# Substitutions in a nanobody against SecB

The target is the protein-export chaperone SecB from Dysosmobacter.

Target sequence: MNMENNCILKLNHLLFDEITFNRVNFKSKNDLQVEFGFAFNKRENGEFVSSIRIIGTKKDEYNFVVRASGYFQISEAVEDSDILIQQNAIAIVFPYIRSQISLLTAQPEVDPVILPPMNIAQMVKESIENQHKTESSTTN

Starting nanobody, numbered sequentially along the chain: QVQLVESGGGLVRTGGSLRLSCAASGSNSKISMMKWYRQAPGLQREWIATILRNGSEQYASSVEGRFTGSRENEETVYLYLNNLEPEDTAVYYCEVSLLYDVENYWGQGTQVTVSS

Structure prediction before any mutation:
Amino acid sequence: MNMENNCILKLNHLLFDEITFNRVNFKSKNDLQVEFGFAFNKRENGEFVSSIRIIGTKKDEYNFVVRASGYFQISEAVEDSDILIQQNAIAIVFPYIRSQISLLTAQPEVDPVILPPMNIAQMVKESIENQHKTESSTTN
Amino acid sequence: QVQLVESGGGLVRTGGSLRLSCAASGSNSKISMMKWYRQAPGLQREWIATILRNGSEQYASSVEGRFTGSRENEETVYLYLNNLEPEDTAVYYCEVSLLYDVENYWGQGTQVTVSS
């Protein structure tokens, strides 16, 4: 699995950019639906920002949004800025969001939400593919 | 690059109706959450409605019962404004969250004017 050991990512800052919870009605028996979004913004000198946004919706009961950004530094000796680095960065940020969602749903008249372990590598890959789905195959 | 186009604003008499639309276009234009806001001259922007991908809807008390959201497809959401009053005069904005994206996108706004 780990083709490149010792890829060094240093998390300098973790910010929650958005935390919202909106209750619209009493407890329902509808299922919780969760939608994920990811973004990666390269900066200079091996810096980049990796962000996750999760929207949770339980129809007729509540919705929430949690968005977090991790500010990372990569060793200058590592020039690989590909999908592997992005996947590792998201895997570092994700547990913070999982904890925040558990806190948001640890309240009266709400069934607590604990997100299961997830295949971060696959989720990031799918997110990138869906973001490029509507582009034509005109790349050189 | 995602672009939003609001439309459907205009001048109507008290008691009239309008249909606003917000459409996303671009490489990733599938809407996960749509929020509507309005801003009357000299006032702060006010949230009025949220329409979610799964059909959930939420409205501010000031418009509940009069305004109804409707999802036309994955890229377009409507807001039906009924029984309009002069205090509904404002620029109406949509804000979208797209599927698989972390950014929120805003439209330029569409003017609604309600006359007596």

All structures and outcomes here are computed, not measured by experiment.

## Lys35 to Tyr

Binder Lys35, in CDR1, only grazes target Glu18. Binding after its substitution with Tyr is predicted to deteriorate relative to the starting design. The mutant has no reliable modeled pose, and so faint an original contact does not explain the loss.

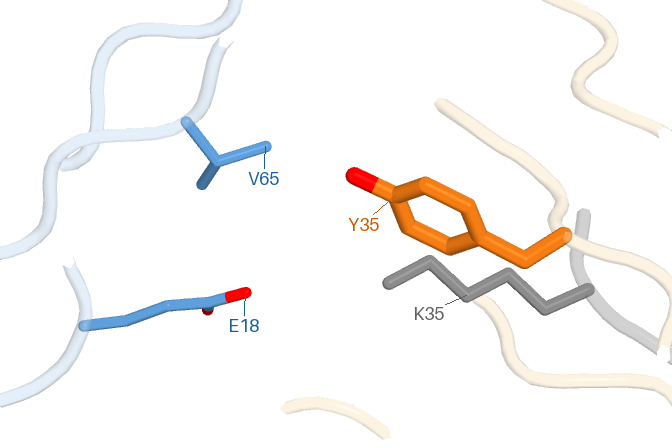
Lys35 to Tyr near target Glu18 and Val65, with the old side chain gray, the new one orange and target residues blue. Only one of the repeated predictions is pictured each time, with dashes for its possible hydrogen bonds; a bond that most other predictions lack is treated as absent in the text.

## Asn28 to Thr

Binder Asn28, in CDR1, brushes Gln131 and Thr134 on a target helix. With Thr here, predicted binding is diminished. The complex cannot be modeled with confidence; possibly the loop needs a backbone shape that Asn adopts more readily than branched Thr.

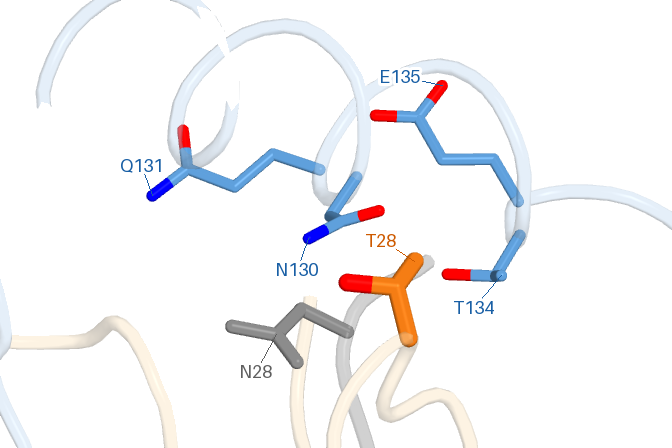
Asn28 to Thr, with target Asn130, Gln131, Thr134 and Glu135.

## Asn54 to Phe

Binder Asn54, in CDR2, rests against Thr57 on a target strand. Predicted binding after substitution with Phe is better than that of the starting design. The ring keeps Thr57 and also reaches target Gln33 and Glu35, probably covering more of the sheet than the small amide can. Phe54 is carried forward.

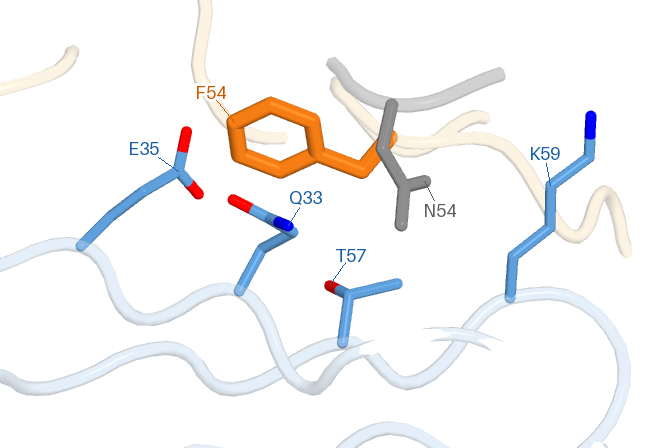
Asn54 to Phe, with target Gln33, Glu35, Thr57 and Lys59.

## Asp101 to Ser

Binder Asp101, in CDR3, hydrogen-bonds through its backbone to target Arg53. The modeled complex suggests that Ser here loosens binding compared with the best design so far. The backbone bond survives, but elsewhere the binder's own Arg53 loses its salt bridge to target Glu35. That loss may contribute, as may removing a negative charge near the target's arginine.

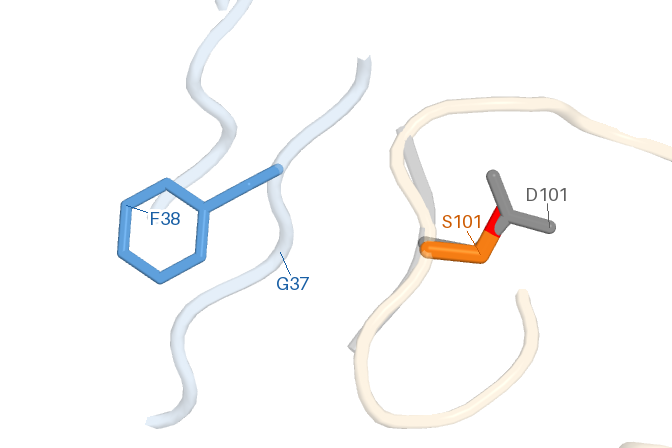
Asp101 to Ser, with target Gly37 and Phe38.

## Tyr100 to Ile

Binder Tyr100, in CDR3, joins the target's sheet and helix. Its backbone pairs with that of target Phe36 and hydrogen-bonds to Ser127 and Gln131, while the residue lies against Ser127 and Asn130. Binding after substitution with Ile is predicted to deteriorate sharply. No dependable pose emerges, suggesting that a branched aliphatic side chain cannot replace the flat ring.

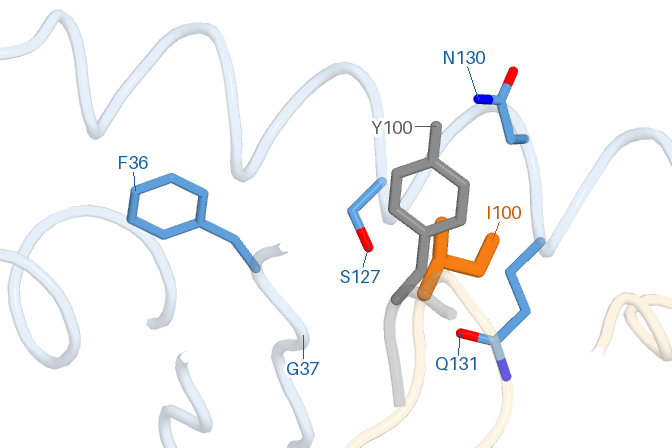
Tyr100 to Ile, with target Phe36, Gly37, Ser127, Asn130 and Gln131.

## Tyr100 to Val

The same binder tyrosine, with its bonds to sheet and helix, now becomes Val. Predicted binding is greatly diminished, again without a trustworthy pose. Like Ile, Val branches next to the backbone, and it may both crowd the site and fall short of the helix.

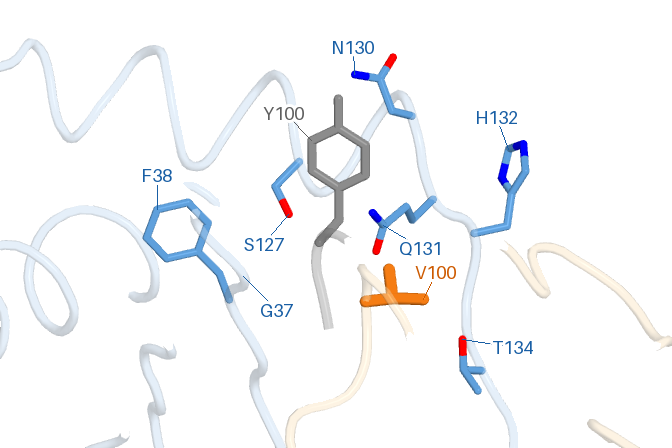
Tyr100 to Val, with target Gly37, Phe38, Ser127, Asn130 and Gln131.

## Ser27 to Pro

Binder Ser27, in CDR1, sits against Glu135 of the target helix. Predicted binding after substitution with Pro is on par with that of the best design so far. Pro27 hydrogen-bonds through its backbone to target Thr134, and binder Val102 gains a backbone bond to target Arg67. The serine hydroxyl seems dispensable, but with no clear gain Ser27 stays.

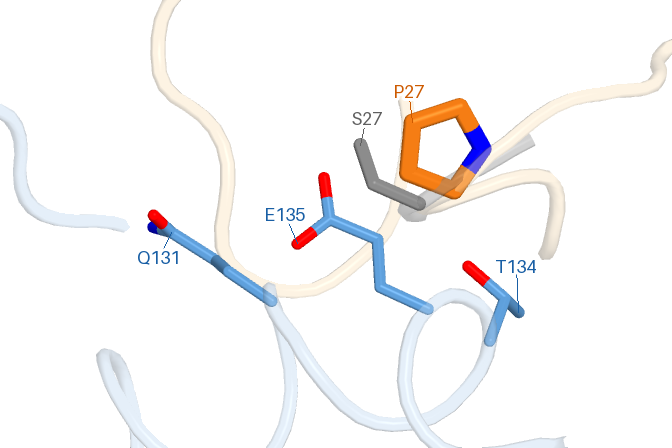
Ser27 to Pro, with target Gln131, Thr134 and Glu135.

## Ser56 to Tyr

Binder Ser56, in CDR2, hydrogen-bonds to the backbone of Asp60 in a target loop. The modeled complex suggests that Tyr here tightens binding substantially. Tyr56 lies against target Asn22, Val24, Glu61, Tyr62 and Asn63, and hydrogen-bonds to Asn63. New backbone pairings also join binder Gly55 to target Asp60 and binder Tyr100 to target Phe38. A large ring with a polar tip probably suits this partly polar patch, much of which serine cannot reach. Tyr56 is kept alongside Phe54.

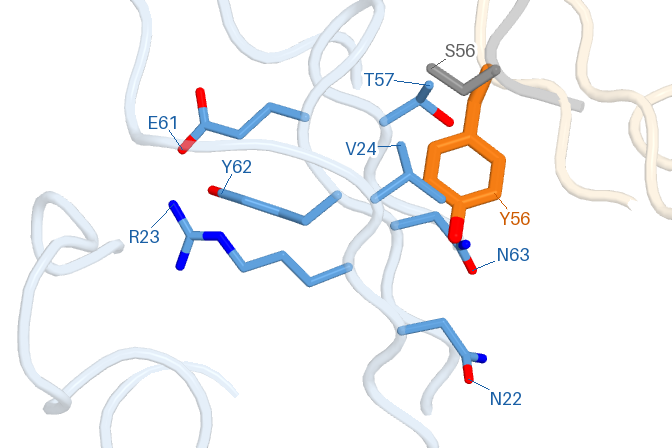
Ser56 to Tyr, with target Asn22, Val24, Glu61, Tyr62 and Asn63.

## Arg53 to Tyr, Gly55 to Ile and Glu103 to Asp

This mutant combines three binder substitutions. In CDR2, Arg53 forms a salt bridge with target Glu35 and Gly55 pairs with the backbone of target Asp60; in CDR3, Glu103 lightly touches target Arg53. Binding after the changes to Tyr53, Ile55 and Asp103 is predicted to deteriorate severely. The pose is uncertain. Losing the salt bridge or the flexibility of glycine could be responsible, but no single substitution can be blamed.

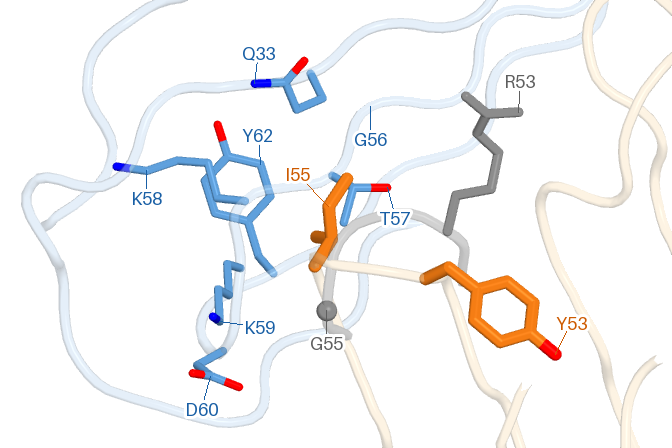
Arg53 to Tyr and Gly55 to Ile, laid onto the earlier design's pose, with target Gln33, Thr57, Lys59, Asp60 and Tyr62.

## Leu99 to Arg

Binder Leu99, in CDR3, leans on target Glu35. With Arg here, predicted binding is enhanced. Yet Arg99 makes only marginal contact with Glu35, and binder Tyr100 loses its backbone pairing with target Phe36. These contacts do not explain the gain, though longer-range attraction to the glutamate is plausible. Arg99 joins the best design so far.

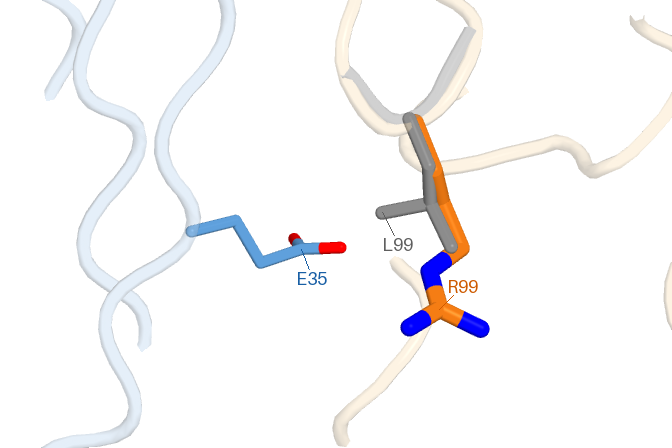
Leu99 to Arg, with target Glu35.

## Asp101 to Glu

Binder Asp101, still bonded through its backbone to target Arg53, is lengthened to Glu. Predicted binding is comparable to that of the best design so far. Glu101 keeps the bond and also touches target Gln131. Since Glu is tolerated where Ser is not, charge may matter more here than length. Asp101 stays.

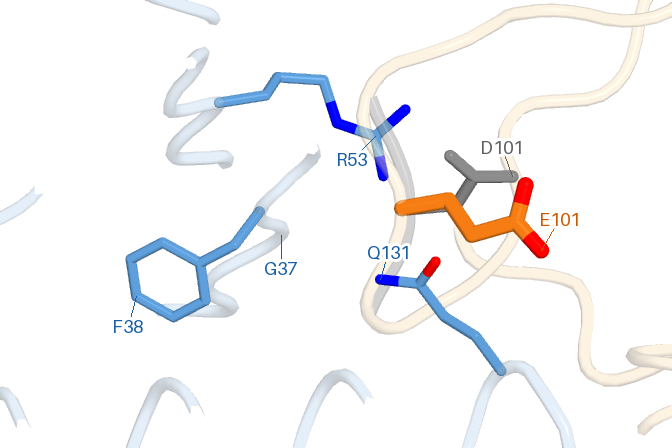
Asp101 to Glu, with target Gly37, Phe38, Arg53 and Gln131.

## Tyr100 to Arg

Binder Tyr100 now pairs with the backbone of target Phe38 and retains its helix contacts with Ser127, Asn130 and Gln131. The modeled complex suggests that Arg here weakens binding. Arg100 keeps only the contact with Asn130. Elsewhere, binder Ser97 gains a hydrogen bond to target Arg53, binder Met33 shifts from target Ile55 to Val65, and binder Asn28 leaves target Gln131. Arg may reach the helix better than Ile or Val, but the ring seems to hold the backbone in position best.

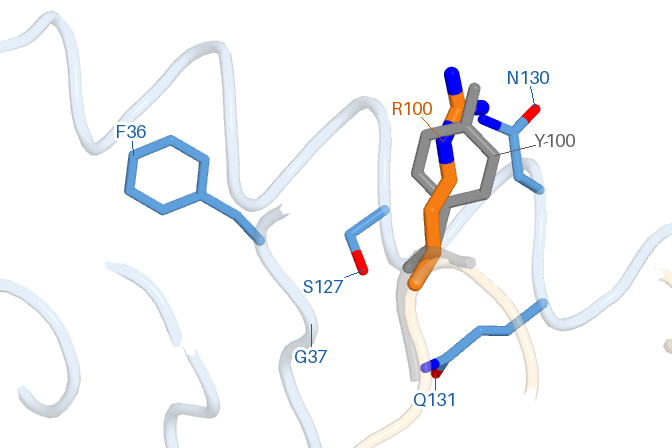
Tyr100 to Arg, with target Phe36, Gly37, Ser127, Asn130 and Gln131.

## Ser32 to Asp

Binder Ser32, in CDR1, hydrogen-bonds to target Glu35. Binding after substitution with Asp is predicted to deteriorate markedly. Asp32 forms a salt bridge with target Arg53, but also presses its negative charge against Glu35. Binder Met33 gains contact with target Val65, while binder Asn28 loses target Gln131. Trading a hydrogen bond for repulsion likely costs more than the new bridge returns.

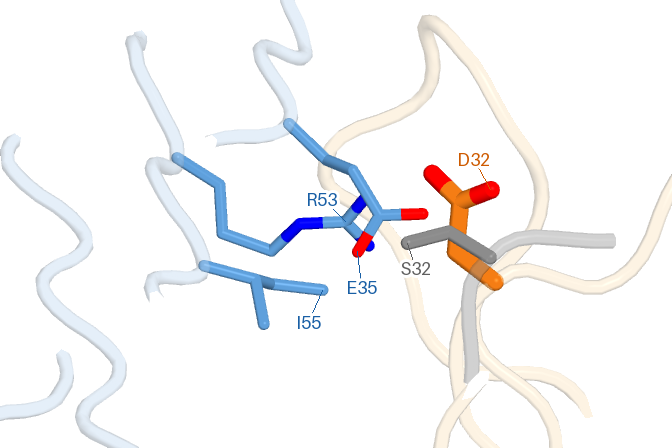
Ser32 to Asp, with target Glu35, Arg53 and Ile55.

## Tyr56 to Ser

Binder Tyr56, which covers target Asn22, Val24 and Glu61 through Asn63, reverts to Ser, this time with Arg99 present. Predicted binding is diminished. Ser56 recovers its bond to the backbone of target Asp60, but the ring's contacts vanish, as does the pairing of binder Gly55 with Asp60. This supports the inference that the patch rewards broad coverage, and Tyr56 stays.

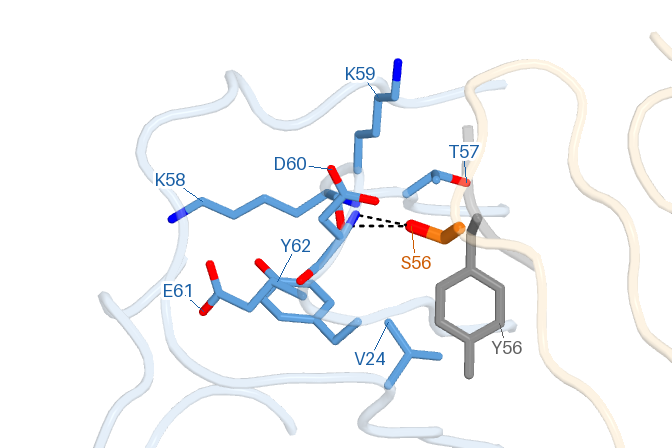
Tyr56 to Ser, with target Val24, Asp60, Glu61 and Tyr62.

## Met34 to Val, Leu52 to Ser and Val102 to Tyr

Binder Met34, in CDR1, has no consistent target contact, while Leu52, in CDR2, lies against target Thr57 and Asn63. Binder Val102, in CDR3, sits on the target sheet at Gly37 through Ala39 and Ser51 through Arg53, with a backbone bond to Arg67. Predicted binding with Val34, Ser52 and Tyr102 is better than that of the best design so far.

Val34 likewise makes no lasting contact, and Ser52 just skims Thr57. Tyr102 keeps most of valine's contacts, adds packing against target Arg67, pairs with the backbone of Phe38, and hydrogen-bonds to Asp17 and Ser69. Binder Tyr100 regains its pairing with target Phe36, and binder Asn104 bonds to Arg67. Binder Asn28, Gly55 and Tyr56 lose contacts with target Gln131, Asp60 and Glu61, respectively. Tyr102 is a plausible source of the gain, since its hydroxyl can reach polar partners, but no mutant isolates it. All three substitutions are kept.

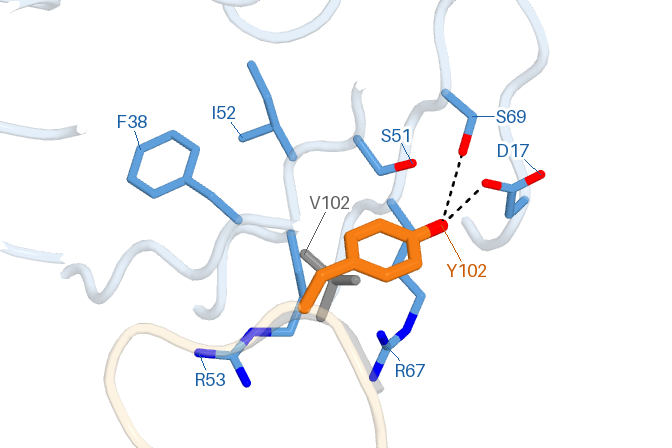
Val102 to Tyr, with target Asp17, Phe38, Ser51, Arg53, Arg67 and Ser69.

## The resulting design

The best design overall carries Val34, Ser52, Phe54, Tyr56, Arg99 and Tyr102. Its interface is modeled with confidence, and its predicted binding is far better than that of the starting nanobody.

Final sequence: QVQLVESGGGLVRTGGSLRLSCAASGSNSKISMVKWYRQAPGLQREWIATISRFGYEQYASSVEGRFTGSRENEETVYLYLNNLEPEDTAVYYCEVSLRYDYENYWGQGTQVTVSS

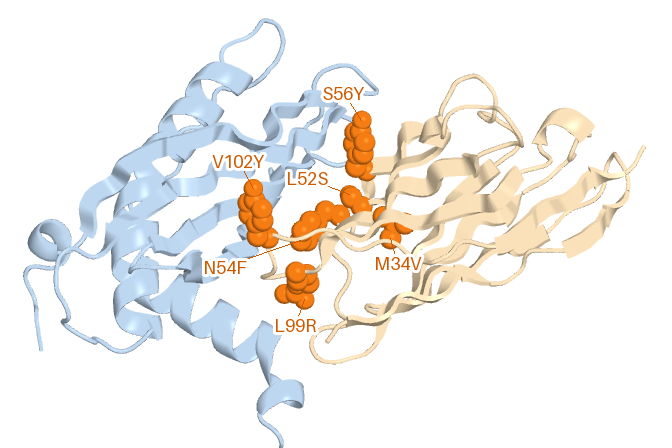
The final complex, with the target pale blue, the binder pale orange and side chains that differ from the start as orange spheres.

## What SecB wants from a binder

The predictions favor aromatic side chains spread over the target's sheet and adjoining helix. In CDR3, binder Tyr100 pairs with the strand at Phe36 and Phe38 while contacting the helix at Ser127 and Asn130. Binder Tyr102 reaches Asp17 and Ser69, though its benefit is seen only in combination. In CDR2, the predictions favor Phe54 over target Gln33, Glu35 and Thr57, and Tyr56 over target Asn22, Val24, Tyr62 and Asn63.

Around target Glu35, they favor hydrogen-bond donors and positive charge, supplied by binder Ser32, Arg53 and Arg99. Binder position 101, near target Arg53, does better with an acid than with Ser, while position 27 accepts Ser or Pro.

The predictions disfavor Asp at binder position 32, Ile, Val or Arg at 100, Ser at 56, and the combination of Tyr53, Ile55 and Asp103. They also favor keeping binder Asn28 over Thr and Lys35 over Tyr, so a residue that hardly touches the target is not necessarily free to change.